The target is a deazaflavin-dependent nitroreductase family protein from Actinomycetes.

Target sequence: MTGRRDTLKWRLIPRLSGAEGVVMASAELPPRLARMSRGPLRLLGWGVPMGPLRLLRTRGRRSGLPRTAPVAVLAFEGRQWLVSPFGDTHWVGNARADGRAGLGRGRRLRPVRLTEIDDDRKARVLDAYRRKFRIVPFVRDAFRTPGPRPVFLVEPDG

Starting binder sequence: GLLEQAELFQIGAPDVARALGKKDEAGQRRFLELMRRAFRIANAYAAVKNSEDRDEEVLEELEEQFDAVLDRVLETVKRVLIDQ

The predicted pose of the binder on its target:
Amino acid sequence: MTGRRDTLKWRLIPRLSGAEGVVMASAELPPRLARMSRGPLRLLGWGVPMGPLRLLRTRGRRSGLPRTAPVAVLAFEGRQWLVSPFGDTHWVGNARADGRAGLGRGRRLRPVRLTEIDDDRKARVLDAYRRKFRIVPFVRDAFRTPGPRPVFLVEPDG
Amino acid sequence: GLLEQAELFQIGAPDVARALGKKDEAGQRRFLELMRRAFRIANAYAAVKNSEDRDEEVLEELEEQFDAVLDRVLETVKRVLIDQ
């Protein structure tokens, strides 16, 4: 039953006009993106494997409270990376303030350290991220919009 | 939103289906059927949302239908992978 199931493809009819034309600063994250994870967030919270998707838990910069967001982890050149195609989102701001985070599925998030990368690796990582997720419309649309695309190196923190 | 959830499932559904198939082939078939249904609703939603005659009542109905399908997805996955 499992072998050829990878051909289950989503053929999302094109571009949400909002996502395609939106300048992606952290304050401009559309409300529907804030809600887009309810079903997938639930499965990830149960520990169900969903490909490269993981829960990222950061400490809220102002509140100190845990914040959880779904992220796609990119494996590239022997490292793990996180990219925000939507710019300076809340998890990016939290990670900049405190790079200690939890990453994983279910209740057991492994401790990681997130380090923002702004050196010559960034362009290669962004290109790899774009290629890996090219069939995902919200990623394609985000990369058509000008704006920052923060990149973080993920390393074990314990 | 609806379209973003569909997009995340586009990334993750193959692995969910693979995990289900290891334990319950009927559950896997049910999941794949529900995913096809969810993607059809998402396509309809995108078409209406992008039309000049954007009908908010139709969008809300499609959101309700999508949420109902996702509830069935969660029930199926929970039964097969979690409650075992």

Every structure and every effect on binding described here comes from computation, not from measurement.

The starting binder is the first template, the best design so far against which a variant is judged. What happens when Arg18Lys changes a residue in its first helix that has no stable contact with the target?

Result: The predicted effect is neutral, and the template stays. Lys18 does not engage the target either, although binder Gln10 gains a contact with target Arg11. Exchanging one positive side chain for another probably matters little when neither has a partner.

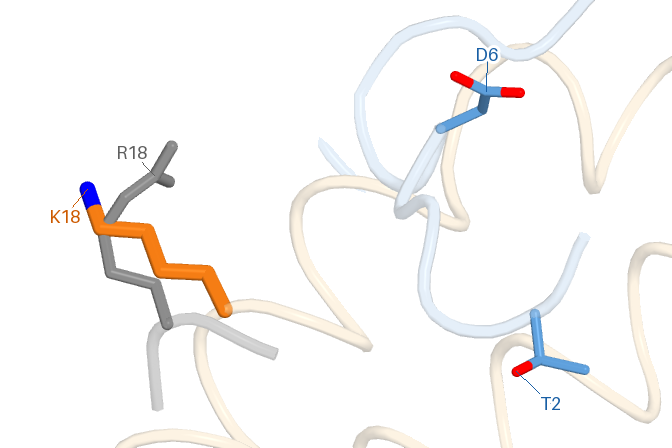
Arg18Lys is shown with the old side chain in gray, the new one in orange, and target Thr2 and Asp6 in blue. Each close-up shows one of several predicted models, with close polar atoms joined by dashes; only those that persist from model to model count as bonds in the text.

Binder Ala6, in the same helix, also lacks a lasting target contact. What does Ala6Phe do by putting an aromatic ring there?

Result: The variant scores below the template and is dropped. Phe6 finds no consistent partner, the binder shifts, and its Leu70 meets target Gly39. The ring may be awkward to accommodate, but the contacts do not reveal the cause.

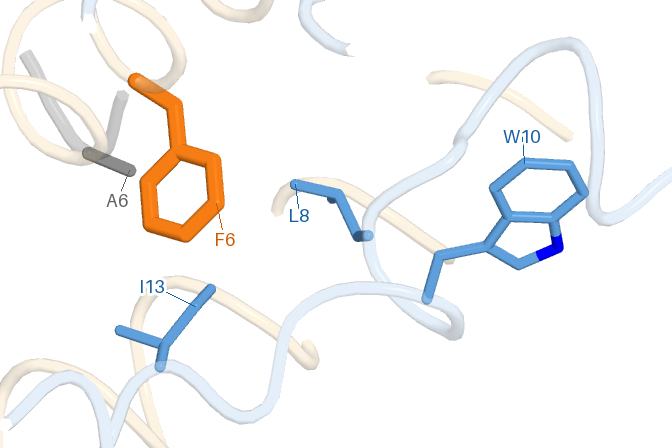
Ala6Phe is shown with target Leu8, Trp10 and Ile13.

In the binder's third helix, Leu81 rests against Val48 in a target loop. How does Leu81Lys fare?

Result: The mutation is predicted to be severely damaging, so Leu81 stays. The binder can no longer be placed reliably on the target. A likely reason is that leucine covers the valine with a matching nonpolar surface, whereas lysine brings a charge that is costly to shield from water.

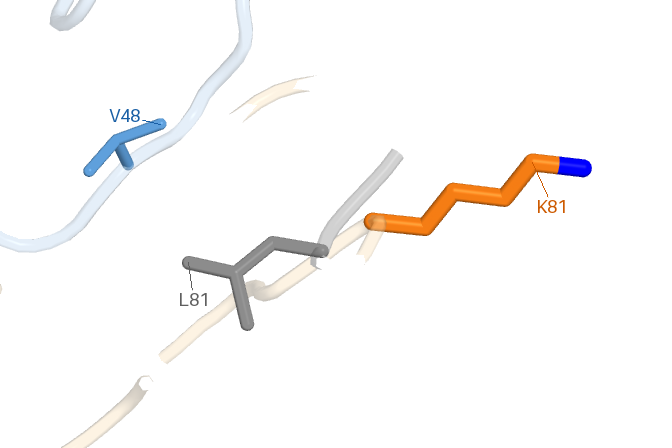
Leu81Lys is shown with target Val48.

Asn43, in the binder's second helix, makes no persistent contact with the target. Does removing its side chain through Asn43Gly matter?

Result: The mutation is predicted to be tolerated but is not adopted. The binder moves, and Gly43 remains unengaged. Glycine tends to destabilize helices, yet no such cost is apparent in this prediction.

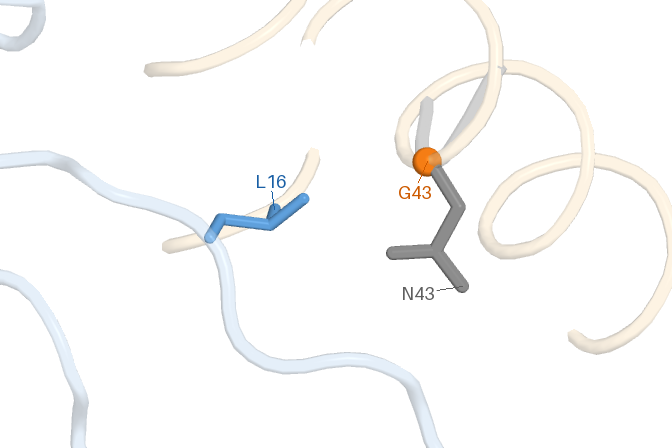
Asn43Gly is shown with target Leu16, with the old binder superimposed on the new pose.

Binder Asp15 lies against target Met50 and Gly51 and hydrogen-bonds to the Gly51 backbone, while binder Leu70 has no regular partner. What follows from combining Asp15Phe and Leu70Val?

Result: The pair is expected to enhance affinity, and both mutations enter the template. Phe15 gives up the hydrogen bond but spans target Met50, Gly51 and Pro52, and Val70 grazes target Arg38 and Gly39. As the binder repositions, its Gly1 forms a backbone hydrogen bond with target Met36, its Asp71 forms a salt bridge with target Arg38, and its Phe9 leaves target Met50. A ring plausibly suits this largely nonpolar loop, but the gain cannot be assigned to either mutation alone.

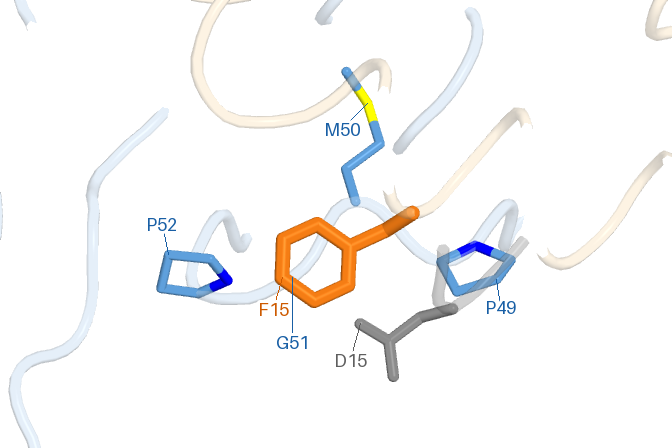
Asp15Phe is shown with target Pro49, Met50, Gly51 and Pro52.

In this template, binder Leu8 touches target Pro40, Leu53 and Pro70. What is the effect of Leu8His, which puts a more polar ring on the first helix?

Result: The predicted effect is positive, and His8 is carried forward. It touches the same target residues, but the binder settles differently. Binder Leu3 and Glu4 reach target Phe86, and Leu3 also meets target Phe138. Meanwhile, the Gly1 hydrogen bond disappears, and binder Glu7 and Ile11 lose target Phe138 and Val136, respectively. The benefit may come from how the flat ring seats the helix, since position 8 itself gains no partner.

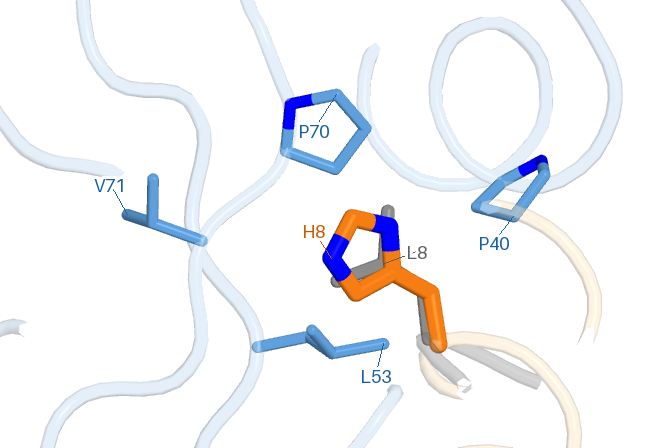
Leu8His is shown with target Pro40, Leu53, Pro70 and Val71, with the old binder overlaid on the new pose.

Asp67, in the binder's third helix, only brushes target Arg32, Arg35 and Met36. What does the larger side chain of Asp67Tyr change?

Result: The variant scores about level with the template, which is retained. Tyr67 leans on target Met36, and binder Gln10 gains contacts with target Pro137 and Phe138, including a hydrogen bond to the latter's backbone. Added contacts alone evidently do not guarantee stronger predicted binding.

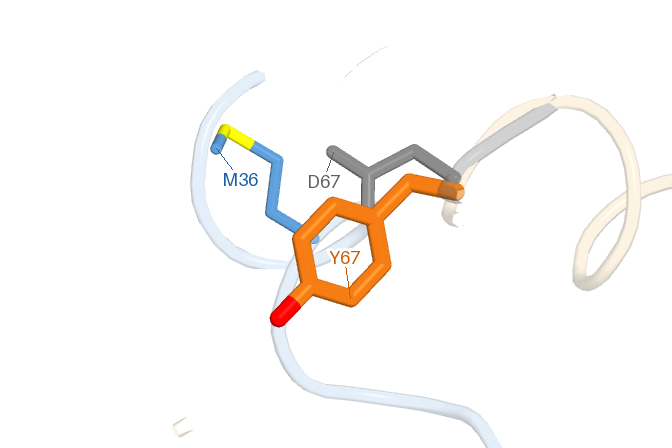
Asp67Tyr is shown in an overlay with target Met36.

Binder Asn43 now skims target Pro137 and Phe138, while Asp67 keeps its faint contacts. How do Asn43Gly and Asp67Asn behave together?

Result: Predicted affinity is essentially unchanged, and neither is kept. Gly43 stays just within reach of target Phe138, and Asn67 has no stable partner. Elsewhere, binder Glu4 meets target Thr89, and binder Gln10 again engages target Pro137 and Phe138. Both mutated positions seem peripheral to the interface.

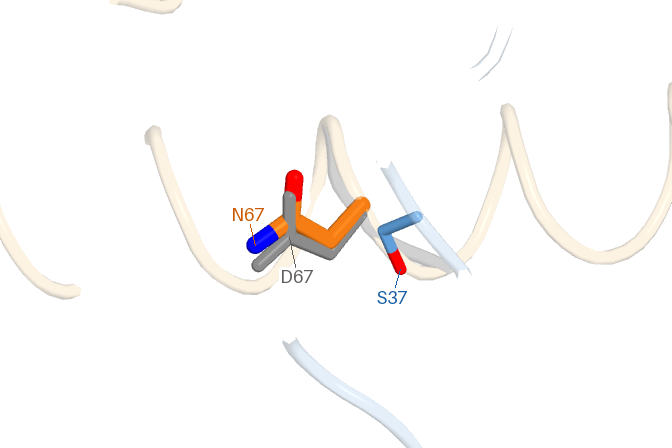
Asp67Asn is shown in an overlay with target Ser37.

Ile11, in the binder's first helix, nestles against target Pro52, Leu53 and Phe133. What happens with Ile11Lys?

Result: The predicted effect is strongly negative, and the template keeps Ile11. No dependable binding arrangement emerges, so lysine's contacts cannot be described. All of isoleucine's partners here are nonpolar, which suggests the same problem as at position 81: a charge enters a patch with nothing to compensate for it.

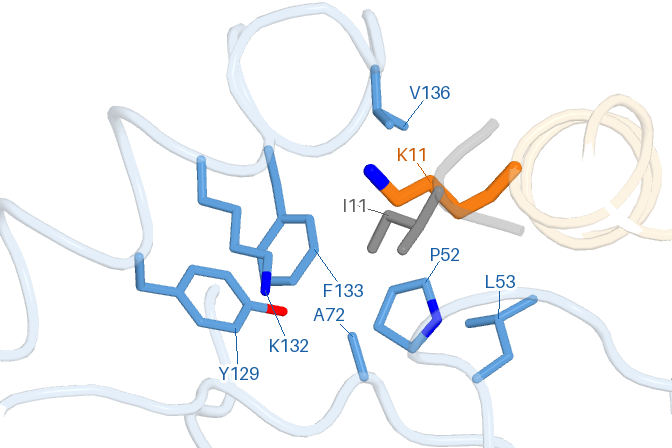
Ile11Lys is shown with target residues including Pro52, Leu53, Phe133 and Val136.

One helical turn away, binder Glu7 touches target Phe86 and Val139 and hydrogen-bonds to target Tyr129. How does Glu7Met compare?

Result: The mutation is predicted to be advantageous and joins the template. Met7 lacks the hydrogen bond but contacts target Pro85, Phe86, Phe138 and Val139. Binder Gln10 also engages target Pro137 and Phe138, hydrogen-bonding to the Phe138 backbone. In exchange, binder Leu3 leaves target Phe138, and binder Gln5 loses a hydrogen bond to target Met36. A flexible, uncharged side chain probably fits this hydrophobic cluster better than a carboxylate does.

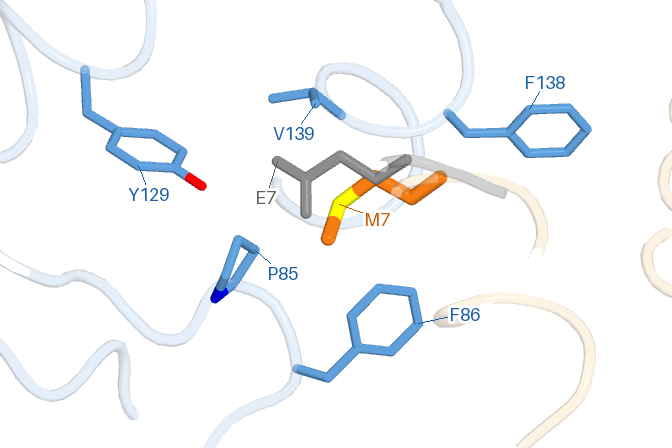
Glu7Met is shown with target Pro85, Phe86, Tyr129, Phe138 and Val139.

Binder Phe15 covers target Met50, Gly51 and Pro52, and binder Asn43 lightly touches target Phe138. What comes of shrinking both with Phe15Ser and Asn43Gly?

Result: The pair is predicted to be tolerated, leaving the template as it is. Ser15 keeps the Met50 contact and hydrogen-bonds to the Gly51 backbone, Gly43 still grazes Phe138, and binder Ala19 loses target Pro49. The hydrogen bond may make up for the missing ring.

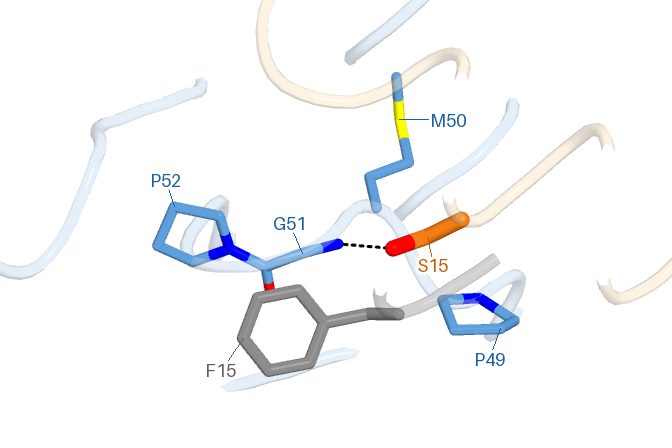
Phe15Ser is shown with target Pro49, Met50, Gly51 and Pro52.

What does Asn43Gly do alone in this template, where the asparagine has only that marginal contact with target Phe138?

Result: The predicted effect is again neutral, and Asn43 remains. The binder shifts, but glycine preserves the faint contact. The asparagine side chain appears to add little, which also makes it less likely that its removal masked an effect of Ser15 in the previous variant.

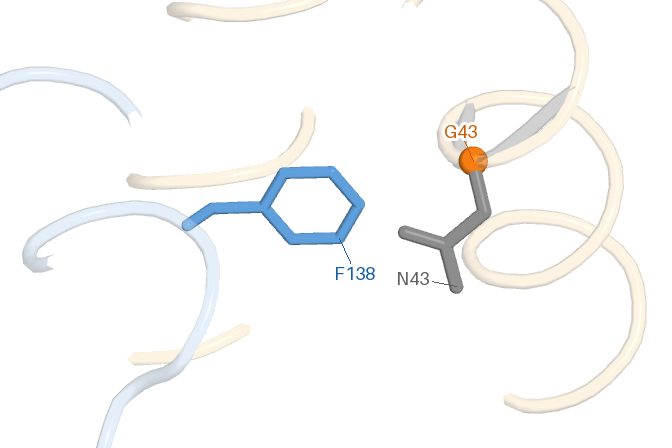
Asn43Gly is shown in an overlay with target Phe138.

Glu63, in the binder's third helix, has no sustained contact with the target. Does making it hydrophobic through Glu63Ile alter the prediction?

Result: The variant scores much like the template and is set aside. Ile63 stays unengaged despite a shift in the binder's position. A nonpolar side chain presumably needs a surface to cover before it can contribute.

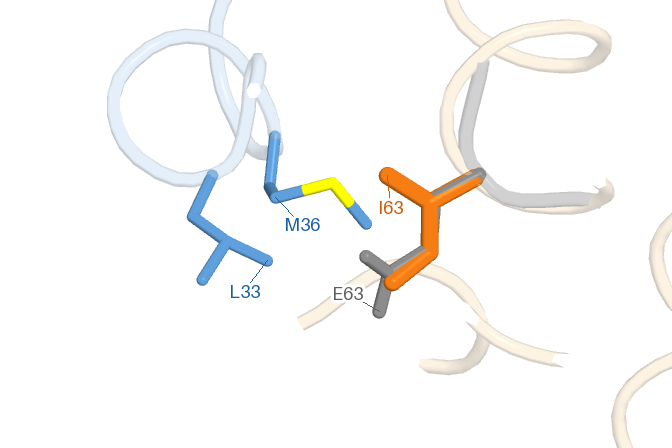
Glu63Ile is shown in an overlay with target Leu33 and Met36.

Nearby, binder Glu60 likewise has no regular target partner. What is the effect of Glu60Gly?

Result: Affinity is expected to stay about the same, and the template is unchanged. The binder moves, but Gly60 makes no lasting contact, suggesting that the interface depends on neither the charge nor the length of this side chain.

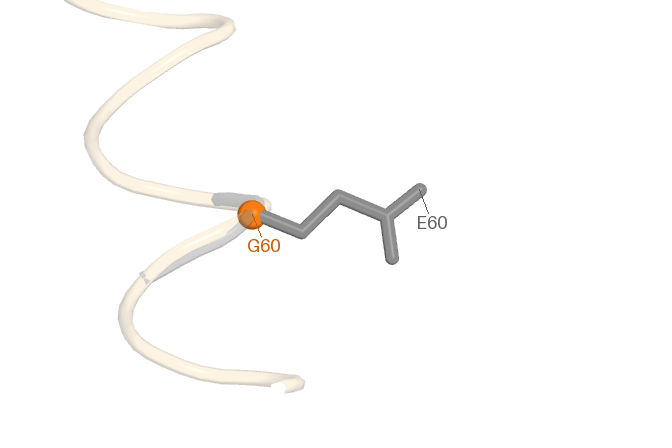
Glu60Gly is shown in an overlay, with no target residue close enough to draw.

With binder Phe15 lying along target Met50 to Pro52 and binder Glu60 still unengaged, how does the combination of Phe15Asp and Glu60Asn fare?

Result: It scores on a par with the template and is not taken up. Asp15 touches Met50 and Gly51 and restores the hydrogen bond to the Gly51 backbone, while Asn60 just reaches target Arg32. Binder Leu3 regains target Phe138, but binder Ile11, Ala19 and Phe39 lose target Val139, Pro49 and Phe138, respectively. As with serine, a polar bond seems able to stand in for the ring, a further reason not to credit Phe15 alone for the earlier gain.

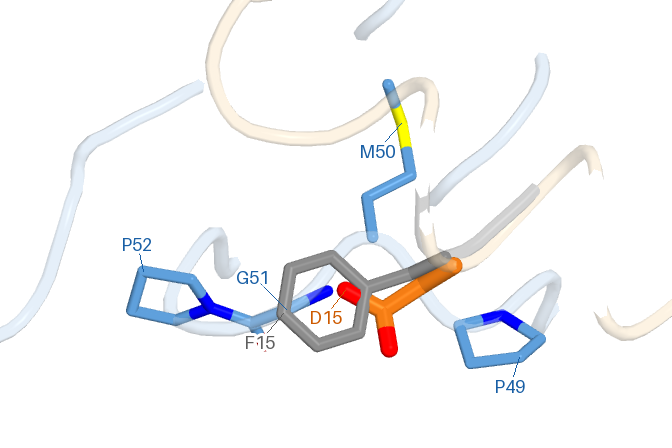
Phe15Asp is shown with target Pro49, Met50, Gly51 and Pro52.

Binder Met7 sits among target Pro85, Phe86, Phe138 and Val139. What happens when Met7Ile substitutes another hydrophobic side chain?

Result: The mutation is expected to reduce affinity, so Met7 stays. Ile7 keeps the other partners but misses Pro85, and binder Leu3, Gln10 and Ile11 lose target Phe86, Pro137 and Val139, respectively. Shape seems to matter as well as hydrophobicity, since isoleucine branches near the backbone and lacks methionine's reach.

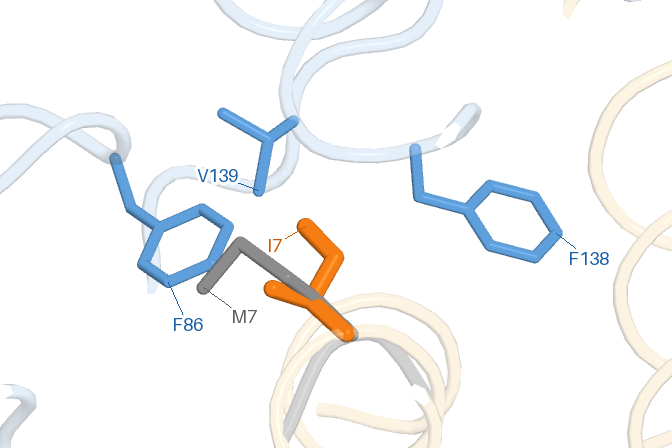
Met7Ile is shown in an overlay with target Phe86, Phe138 and Val139.

Binder Gln10 lies along target Val136, Pro137 and Phe138 and hydrogen-bonds to the Phe138 backbone, while binder Leu81 touches target Val48. What do Gln10Thr and Leu81Phe do together?

Result: The variant scores below the template, and both mutations are discarded. Thr10 retains only Val136, while Phe81 still meets Val48. Binder Ile11 loses target Leu53 and Val139, and binder Phe39 loses target Phe138, although binder Leu3 gains Phe138 and Met7 gains Val136. Threonine may be too short for the hydrogen bond, but the bulkier Phe81 could also be responsible.

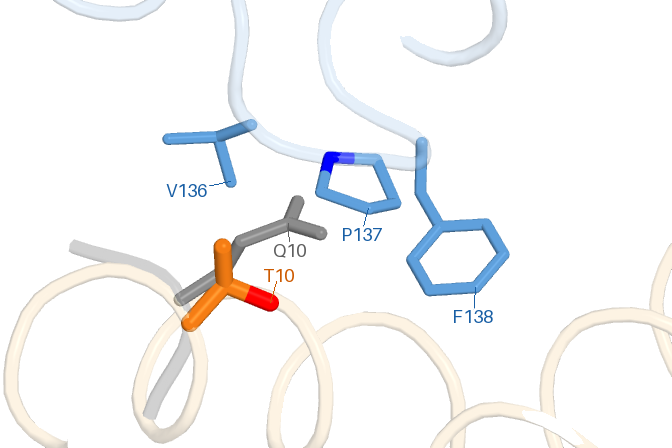
Gln10Thr is shown with target Val136, Pro137 and Phe138.

The best design overall carries Glu7Met, Leu8His, Asp15Phe and Leu70Val. It scores far above the starting binder, and its interface is predicted with confidence.

Final binder sequence: GLLEQAMHFQIGAPFVARALGKKDEAGQRRFLELMRRAFRIANAYAAVKNSEDRDEEVLEELEEQFDAVVDRVLETVKRVLIDQ

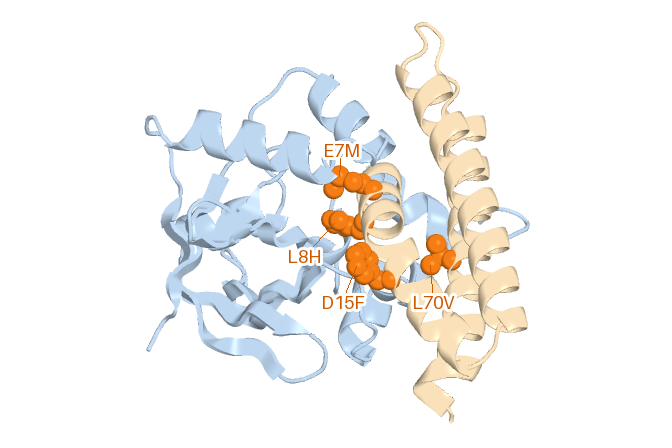
The whole final complex is shown with the target in pale blue, the binder in pale orange, and the side chains that differ from the start as orange spheres.

The predictions favor a largely nonpolar interface carried by the binder's first and third helices. On the first, they favor long, flexible Met7 against target Pro85, Phe86, Phe138 and Val139, histidine over leucine at position 8 beside target Pro40, Leu53 and Pro70, and hydrophobic Ile11 against target Pro52, Leu53 and Phe133. Binder Gln10 and its hydrogen bond look worth keeping, although no variant isolates them. Position 15 appears to accept either a ring along target Met50 to Pro52 or a small polar group bonded to the Gly51 backbone.

On the third helix, the predictions favor nonpolar Leu81 against target Val48. Binder Leu74, Val77, Lys78 and Ile82 cover the neighboring patch around target Leu43 and Trp46, though they are untested. The substitutions tried at binder positions 18, 43, 60, 63 and 67 make little predicted difference. The changes to avoid are phenylalanine at 6, isoleucine in place of Met7, the pairing of Thr10 with Phe81 and, above all, lysine at the hydrophobic contacts made by positions 11 and 81.